# Nanobody design against a Bifidobacterium BrnT toxin

The target is a BrnT family toxin from Bifidobacterium.

Target sequence: MSDNPMRPIRVDERVHRRHPDVTEDDVRYAWSHIVRSMRRDGKAEPTQYLAVGVAPDGRLLEMLAIIDAGRGTWHVYHAMTAQRKALRELGLI

Starting nanobody, numbered sequentially along the chain: QVQLAETGGGLVQPGGARTLSCAASESIYRIVTVGWYRQAPGKPRELVAEIRSLNRKVYGDSLKGRFTISRDNAANTVNLQMNNLAPEDTALYYCNAQGVEGLYLKRYWGQGTQVTVSS

Co-folded model of the target and the binder:
Amino acid sequence: MSDNPMRPIRVDERVHRRHPDVTEDDVRYAWSHIVRSMRRDGKAEPTQYLAVGVAPDGRLLEMLAIIDAGRGTWHVYHAMTAQRKALRELGLI
Amino acid sequence: QVQLAETGGGLVQPGGARTLSCAASESIYRIVTVGWYRQAPGKPRELVAEIRSLNRKVYGDSLKGRFTISRDNAANTVNLQMNNLAPEDTALYYCNAQGVEGLYLKRYWGQGTQVTVSS
């Protein structure tokens, strides 16, 4: 999932709109400071990836991303203060 | 709670080598970073070496090349190999780990193990 650190990241504008306390810079920082990540095994296409990283203010952010094959980028389409469900899914709690 | 136990300190001659070991009470699954810091008398605590997420290793600026950090996931330990020791390396060496508590990362510290490089 994050095993290719050279792949660029695109942060969806809707992240900040839906979660005003989460900026694009917060997401970019947290993506560079991932604590744990996983591929979600499900029926969705493209494959969804869950990651938790540390924001500049020290809080944990949960992030959902897909690989945008056309652009060669990660597309982070969801991010917010991490919830217990995401932390548990990653085995952090 | 994460509990950390350091071993391997003691007296060593200049130019000598020593391996420090840190055993963690929690499964490695819940520990997200682990490493070593040191503090000499009258000096601030400084990073020696740390293993971060994705197995990324980070060393203090002046220590790279002489010290090597490694992790034994099966034994749930982290080791610090120190080579070519000098009196300037005399310090109390602390094991440090980070794990999730609530919605934040929390740092845990061991009691420290003394390394003394005699002239």

All structures and effects described here are computed predictions about the interface, not measurements.

## Step 1. Positions 29 and 103

With Y to L at position 29 in CDR1 and L to F at position 103 in CDR3, binding probably stays unchanged. The starting design has no reliable placement on the target. In the variant, binder F103 rests against target T81 and forms a backbone-to-backbone hydrogen bond with target L60, while binder L29 grazes target R36. These contacts bring no clear benefit, so the starting design remains the current lead.

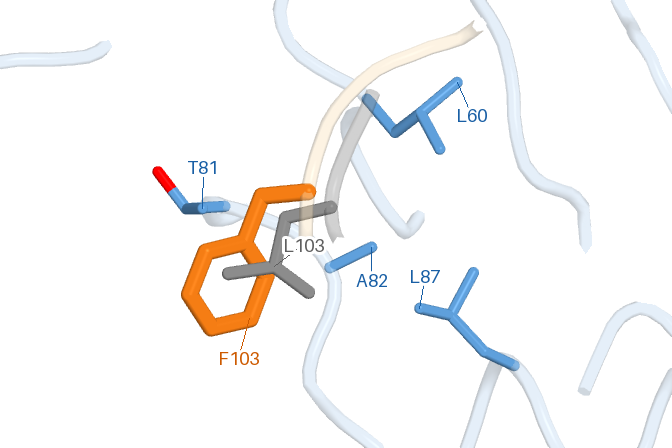
L to F at position 103 near target L60, T81, A82 and L87, with the old side chain gray, the new one orange and target residues blue. Here and below, any dashes link polar atoms that lie close in one sampled model; the text goes by what most predictions agree on, which may be fewer bonds.

## Step 2. Positions 32 and 103

The binder bearing V to L at position 32 in CDR1 and L to R at position 103 is predicted to stick about as well as the current lead. Neither design docks convincingly, leaving no contacts to interpret. Neither substitution is kept.

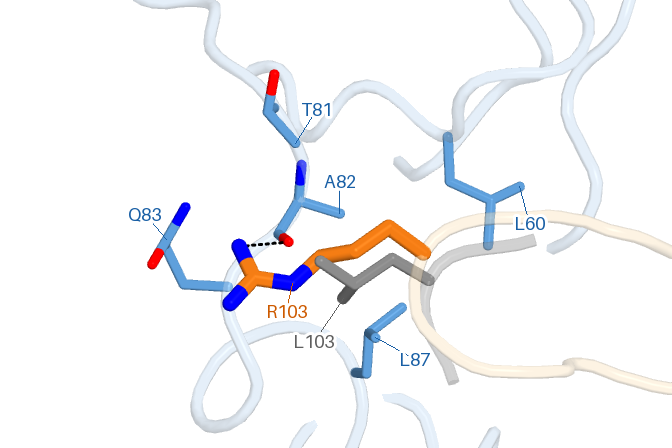
L to R at position 103, with target L60, T81, A82, Q83 and L87.

## Step 3. Position 103

The variant with L to A at position 103 is predicted to be a far stronger binder than the current lead, and replaces it. The complex now has a defined pose, in which the backbone of binder A103 hydrogen-bonds to that of L60, on a target strand.

Because this bond uses only main-chain atoms, the small methyl side chain may help by letting CDR3 settle against the strand. Bulk is not an absolute barrier, however: F103 makes the same bond in step 1, without the gain.

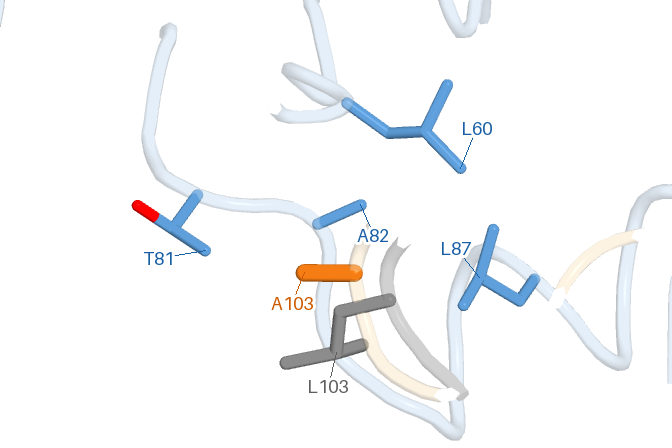
L to A at position 103, with target L60, T81, A82 and L87.

## Step 4. Position 106

Once K to R at position 106 is made, the predicted interaction is much the same as in the current lead. This CDR3 residue keeps its positive charge and has no lasting target contact in either form, which fits the neutral result. K106 stays.

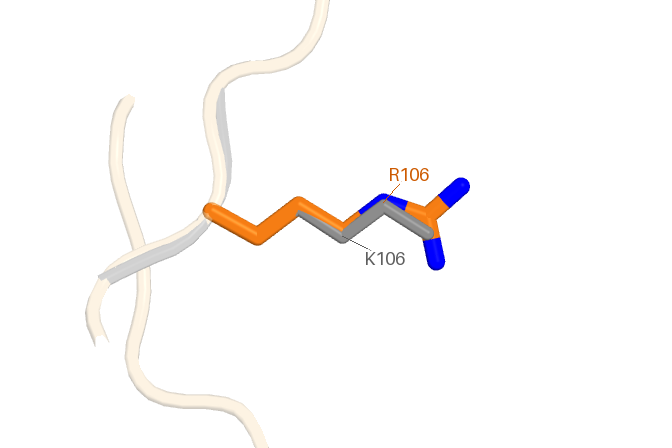
K to R at position 106, with no target residue near enough to draw.

## Step 5. Positions 54 and 98

Together, L to D at position 54 in CDR2 and Q to K at position 98 in CDR3 likely leave complex formation unaffected. Neither position engages the target consistently, before or after. Elsewhere, binder R52 gains a hydrogen bond to the backbone of target V35, and binder S53 gains one to target R36. Those bonds yield no clear advantage, and the pair is dropped.

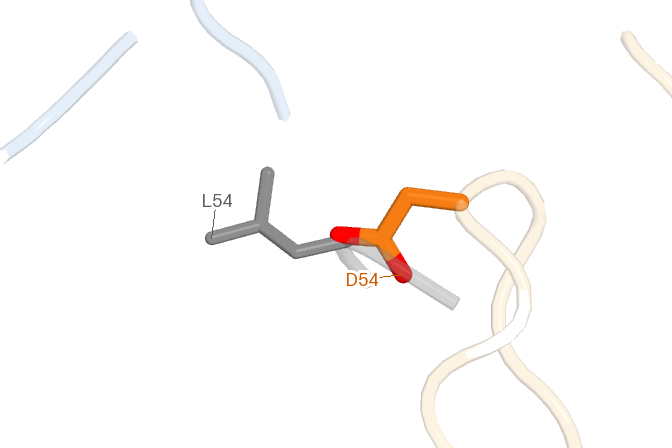
L to D at position 54, with the old binder overlaid on the new pose and no target residue in range.

## Step 6. Positions 103 and 104

For the variant with A to V at position 103 and Y to N at position 104, binding probably deteriorates sharply. In the current lead, binder A103 bonds to the backbone of target L60, and the neighboring Y104 lies against target G58 and R59. The variant has no dependable pose.

Branched valine may hinder the backbone pairing, and asparagine lacks the broad ring that can cover a glycine and an arginine's long side chain. Either could be responsible, and both are discarded.

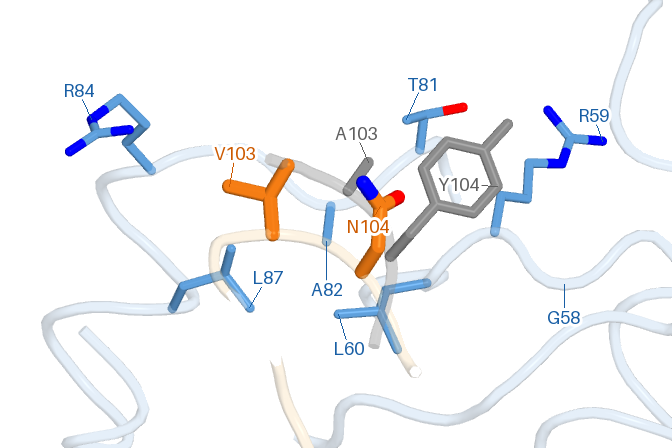
A to V at position 103 and Y to N at position 104, with target residues including G58, R59, L60 and T81.

## Step 7. Positions 52 and 99

The binder bearing R to S at position 52 in CDR2 and G to K at position 99 in CDR3 is expected to stick better than the current lead, and takes its place. Neither position has a persistent target contact in either design. Binder S53 gains a hydrogen bond to target R36, while binder R30 loses its close contact with target I93.

Removing an arginine could make CDR2 more hospitable to the positive target R36, and replacing glycine could stiffen CDR3. The contacts do not settle it, particularly as the same S53 bond appears in step 5 without a gain.

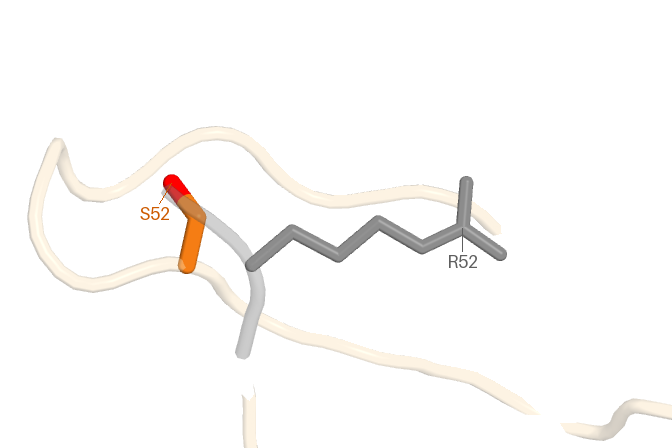
R to S at position 52, with no target residue close enough to show.

## Step 8. Positions 100 and 103

Once V to F at position 100 and A to F at position 103 are made, the modelled interaction is severely undermined. In the current lead, V100 of CDR3 nestles among target L60, the helix residue L87, and L92 and I93 of the C-terminal loop. Neither this hydrophobic cluster nor the backbone bond from binder position 103 can be traced in the variant, whose placement is uncertain.

Phenylalanine is suitably nonpolar but may be too large for the space valine fills. With position 103 enlarged too, the cause is not isolated. The current lead stands.

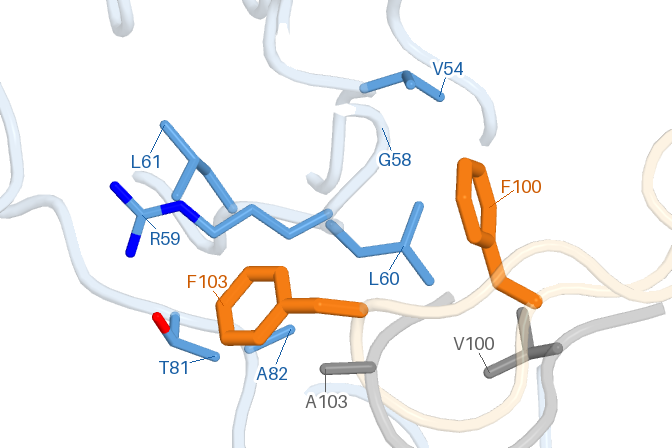
V to F at position 100 and A to F at position 103, overlaid on the earlier pose, with target residues including V54, G58, L60 and T81.

## Step 9. Positions 30 and 53

Combining R to M at position 30 in CDR1 with S to L at position 53 in CDR2 likely disfavors complex formation strongly. Binder R30 only brushes target G91, L92 and I93, whereas M30 sits firmly against I93. Binder L53 leans on target R36 but cannot make the side-chain hydrogen bond that serine provides.

A plausible reading is that the charged end of target R36 needs a polar partner, and that added nonpolar contact does not compensate. The change at position 30 may also contribute. Neither is kept.

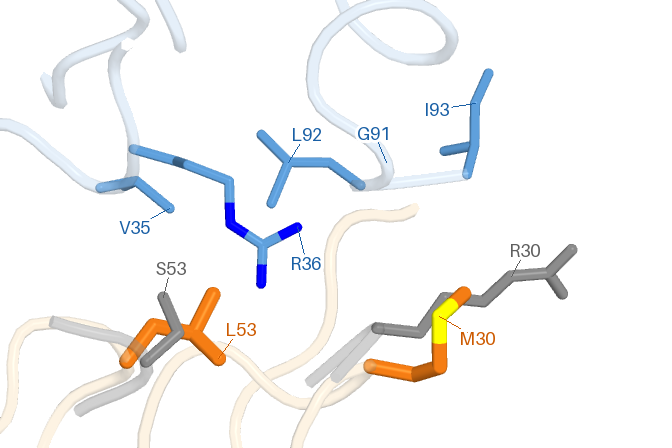
R to M at position 30 and S to L at position 53, with target V35, R36, G91, L92 and I93.

## Step 10. Positions 100 and 103

With V to Y at position 100 and A to S at position 103, binding probably becomes much weaker. The variant cannot be placed reliably, so both the hydrophobic contacts of binder V100 and the backbone bond to target L60 are in doubt.

Serine is close to alanine in size, which points suspicion toward tyrosine, a bulky ring bringing a hydroxyl into a nonpolar site. That agrees with step 8, though neither step changes position 100 alone. V100 and A103 stay.

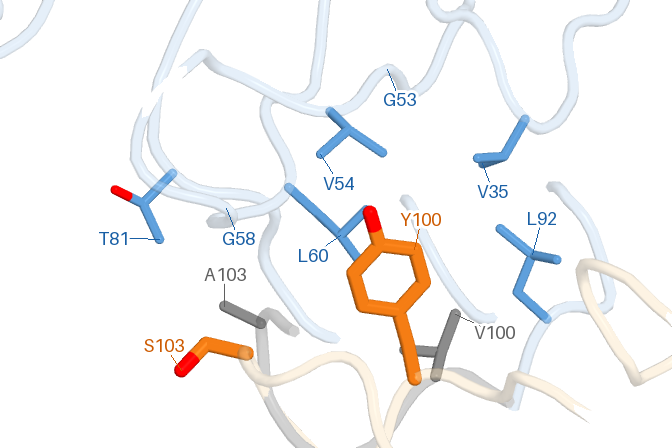
V to Y at position 100 and A to S at position 103, overlaid on the earlier pose, with target residues including V35, L60, T81 and L92.

## Step 11. Positions 102 and 105

The binder bearing G to W at position 102 and L to E at position 105, both in CDR3, is predicted to stick far worse than the current lead. Beforehand, binder G102 lightly touches target L87 and binder L105 rests on target L60. Afterward, no credible pose emerges.

Tryptophan may crowd the loop or forbid a bend that glycine allows, while glutamate brings charge to a hydrophobic surface. The pair is set aside.

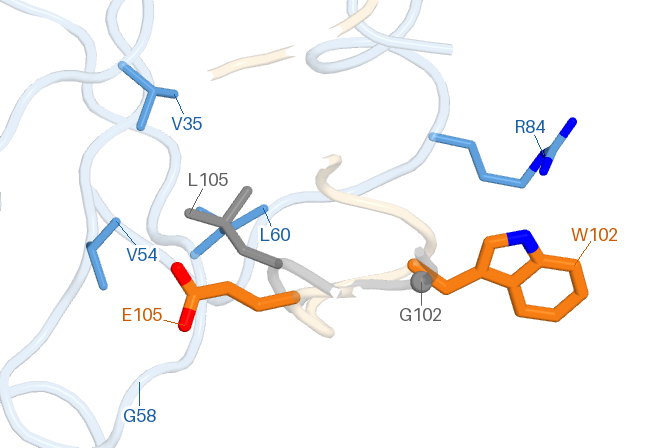
G to W at position 102 and L to E at position 105, overlaid on the earlier pose, with target V35, V54, G58, L60 and R84.

## Step 12. Positions 56 and 105

The variant with R to K at position 56 in CDR2 and L to R at position 105 is predicted to be a much weaker binder than the current lead. Its docking is unresolved, and it is not carried forward.

Binder R56 has no regular target contact and lysine preserves its charge, so the likelier cause is replacing the leucine that meets target L60. Together with step 11, this suggests that neither charge suits binder position 105.

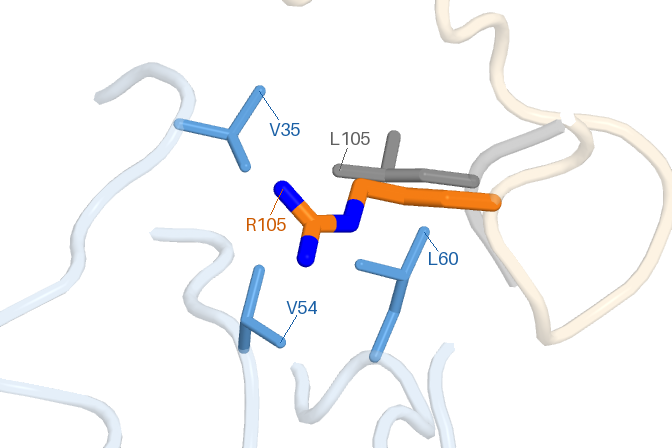
L to R at position 105, with target V35, V54 and L60.

## Step 13. Positions 104 and 105

Once Y to N at position 104 and L to I at position 105 are made, the computed interaction is greatly weakened. Binder Y104 and L105 cover target G58, R59 and L60 in the current lead, but the variant finds no trustworthy pose and is dropped.

Isoleucine stays hydrophobic, although its branching could matter. N104 also appears in step 6 with a similar result, making loss of the aromatic ring the stronger suspect.

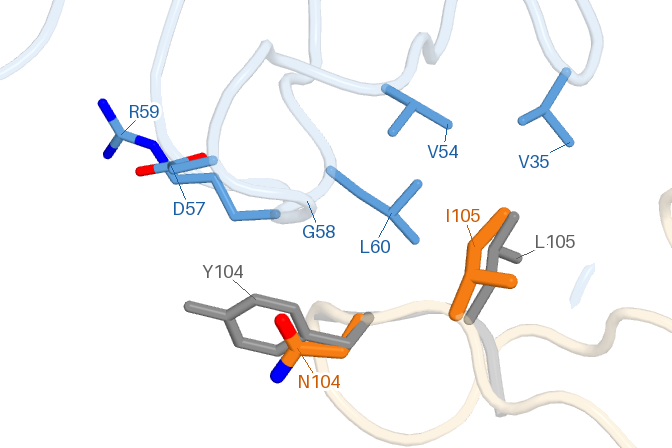
Y to N at position 104 and L to I at position 105, with target residues including V35, G58, R59 and L60.

## Step 14. Position 29

Y to R at position 29 likely has little effect on complex formation. Binder Y29 has a backbone hydrogen bond to target R36, whereas R29 makes no sustained contact. Binder V32 shifts from target V35 to L92, binder L54 comes against target R36, and binder L105 leaves target L60.

These exchanges may offset one another, and the bond from position 29 appears dispensable. The current lead is retained.

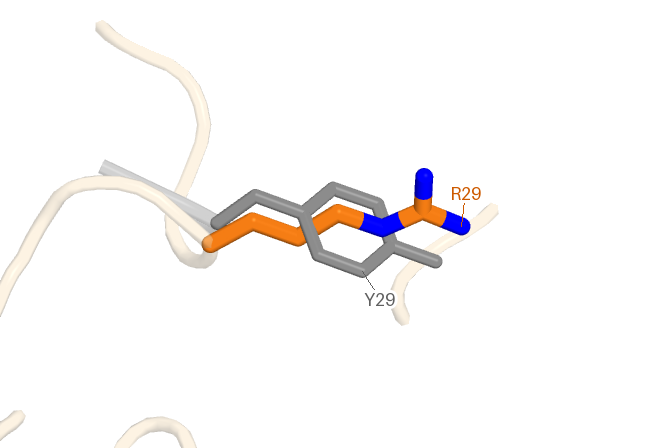
Y to R at position 29, with the old binder overlaid on the new pose and no target residue nearby.

## Step 15. Positions 53 and 54

S to N at position 53 together with L to D at position 54 is expected to favor complex formation, and this variant becomes the current lead. Binder N53 keeps the hydrogen bond to target R36 and adds one to the backbone of target G91. Binder L54 only skims target I34 and V35, but D54 lies against target R36 and forms a salt bridge with it. Much as in step 14, binder V32 moves from target V35 to L92, binder Y29 loses its backbone bond to target R36, and binder L105 leaves target L60.

Asparagine's amide can both donate and accept hydrogen bonds, and aspartate complements arginine's charge. Yet D54 makes no such bridge in step 5, where the binder still has R52 and S53, so its value seems to depend on context.

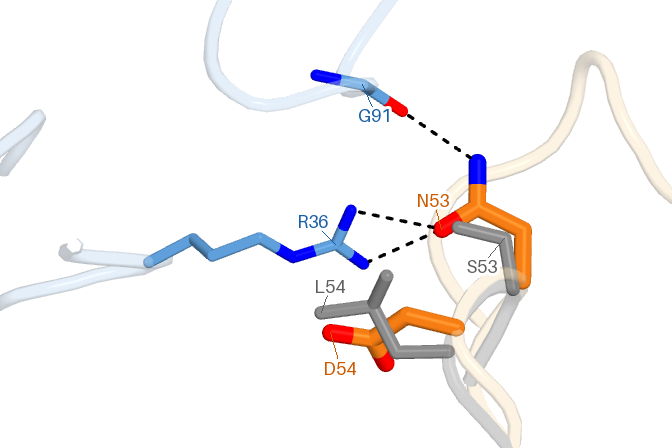
S to N at position 53 and L to D at position 54, with the old binder overlaid on the new pose beside target R36 and G91.

## Step 16. Positions 52 and 53

For the variant with S to E at position 52 and N to Q at position 53, binding probably deteriorates markedly. Binder S52 makes only glancing contact with target R36, while E52 forms a salt bridge to it. However, binder D54 loses its packing and salt bridge with that arginine, and binder Q53 merely grazes target R36 and G91, without asparagine's hydrogen bonds.

The two acids may compete for one arginine, and glutamine's extra carbon may misplace the amide. Neither substitution is kept.

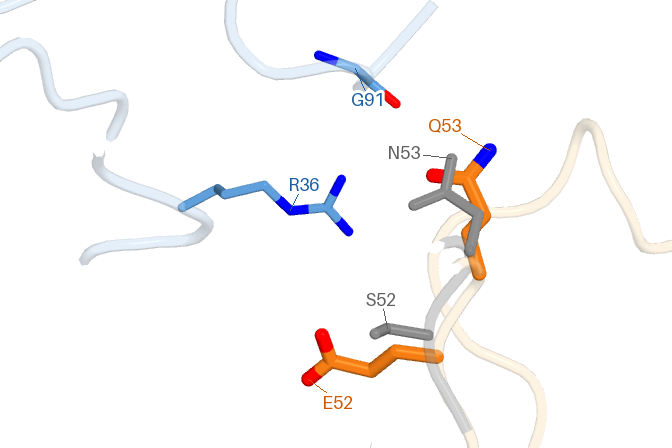
S to E at position 52 and N to Q at position 53, with target R36 and G91.

## The final design

The best design comes from step 15, with a confidently modelled interface and far better predicted binding than the start. It carries R to S at position 52, S to N at position 53, L to D at position 54, G to K at position 99 and L to A at position 103.

Final sequence: QVQLAETGGGLVQPGGARTLSCAASESIYRIVTVGWYRQAPGKPRELVAEISNDNRKVYGDSLKGRFTISRDNAANTVNLQMNNLAPEDTALYYCNAQKVEGAYLKRYWGQGTQVTVSS

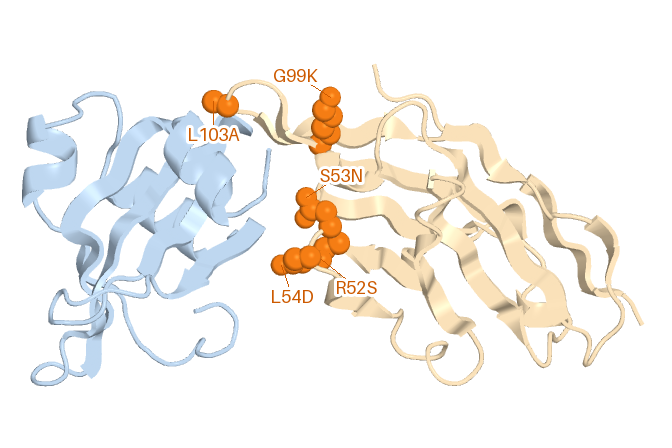
The final complex, with the target pale blue, the binder pale orange and side chains that differ from the start as orange spheres.

## What this target wants

The predictions favor a CDR3 that lies along the target strand from G58 to L60. Alanine at binder position 103, the only substitution shown to help on its own, supports backbone pairing with target L60. Around it, the favored designs keep a compact hydrophobic V100 among target L60, L87, L92 and I93, an aromatic Y104 over target G58 and R59, and a nonpolar L105, which ends up against target V35. In CDR1, V32 adds a hydrophobic contact with target L92.

In CDR2, the predictions favor short polar side chains around target R36: binder N53 linking it to the backbone of target G91, and binder D54 supplying the opposite charge, with a small S52 alongside.

They disfavor variants with aromatic bulk at binder positions 100 or 102, loss of the ring at 104, charge at 105, leucine at 53, or a second acid at 52 combined with a longer amide at 53. Each of these warnings comes from paired substitutions, so the blame on any single residue remains an inference.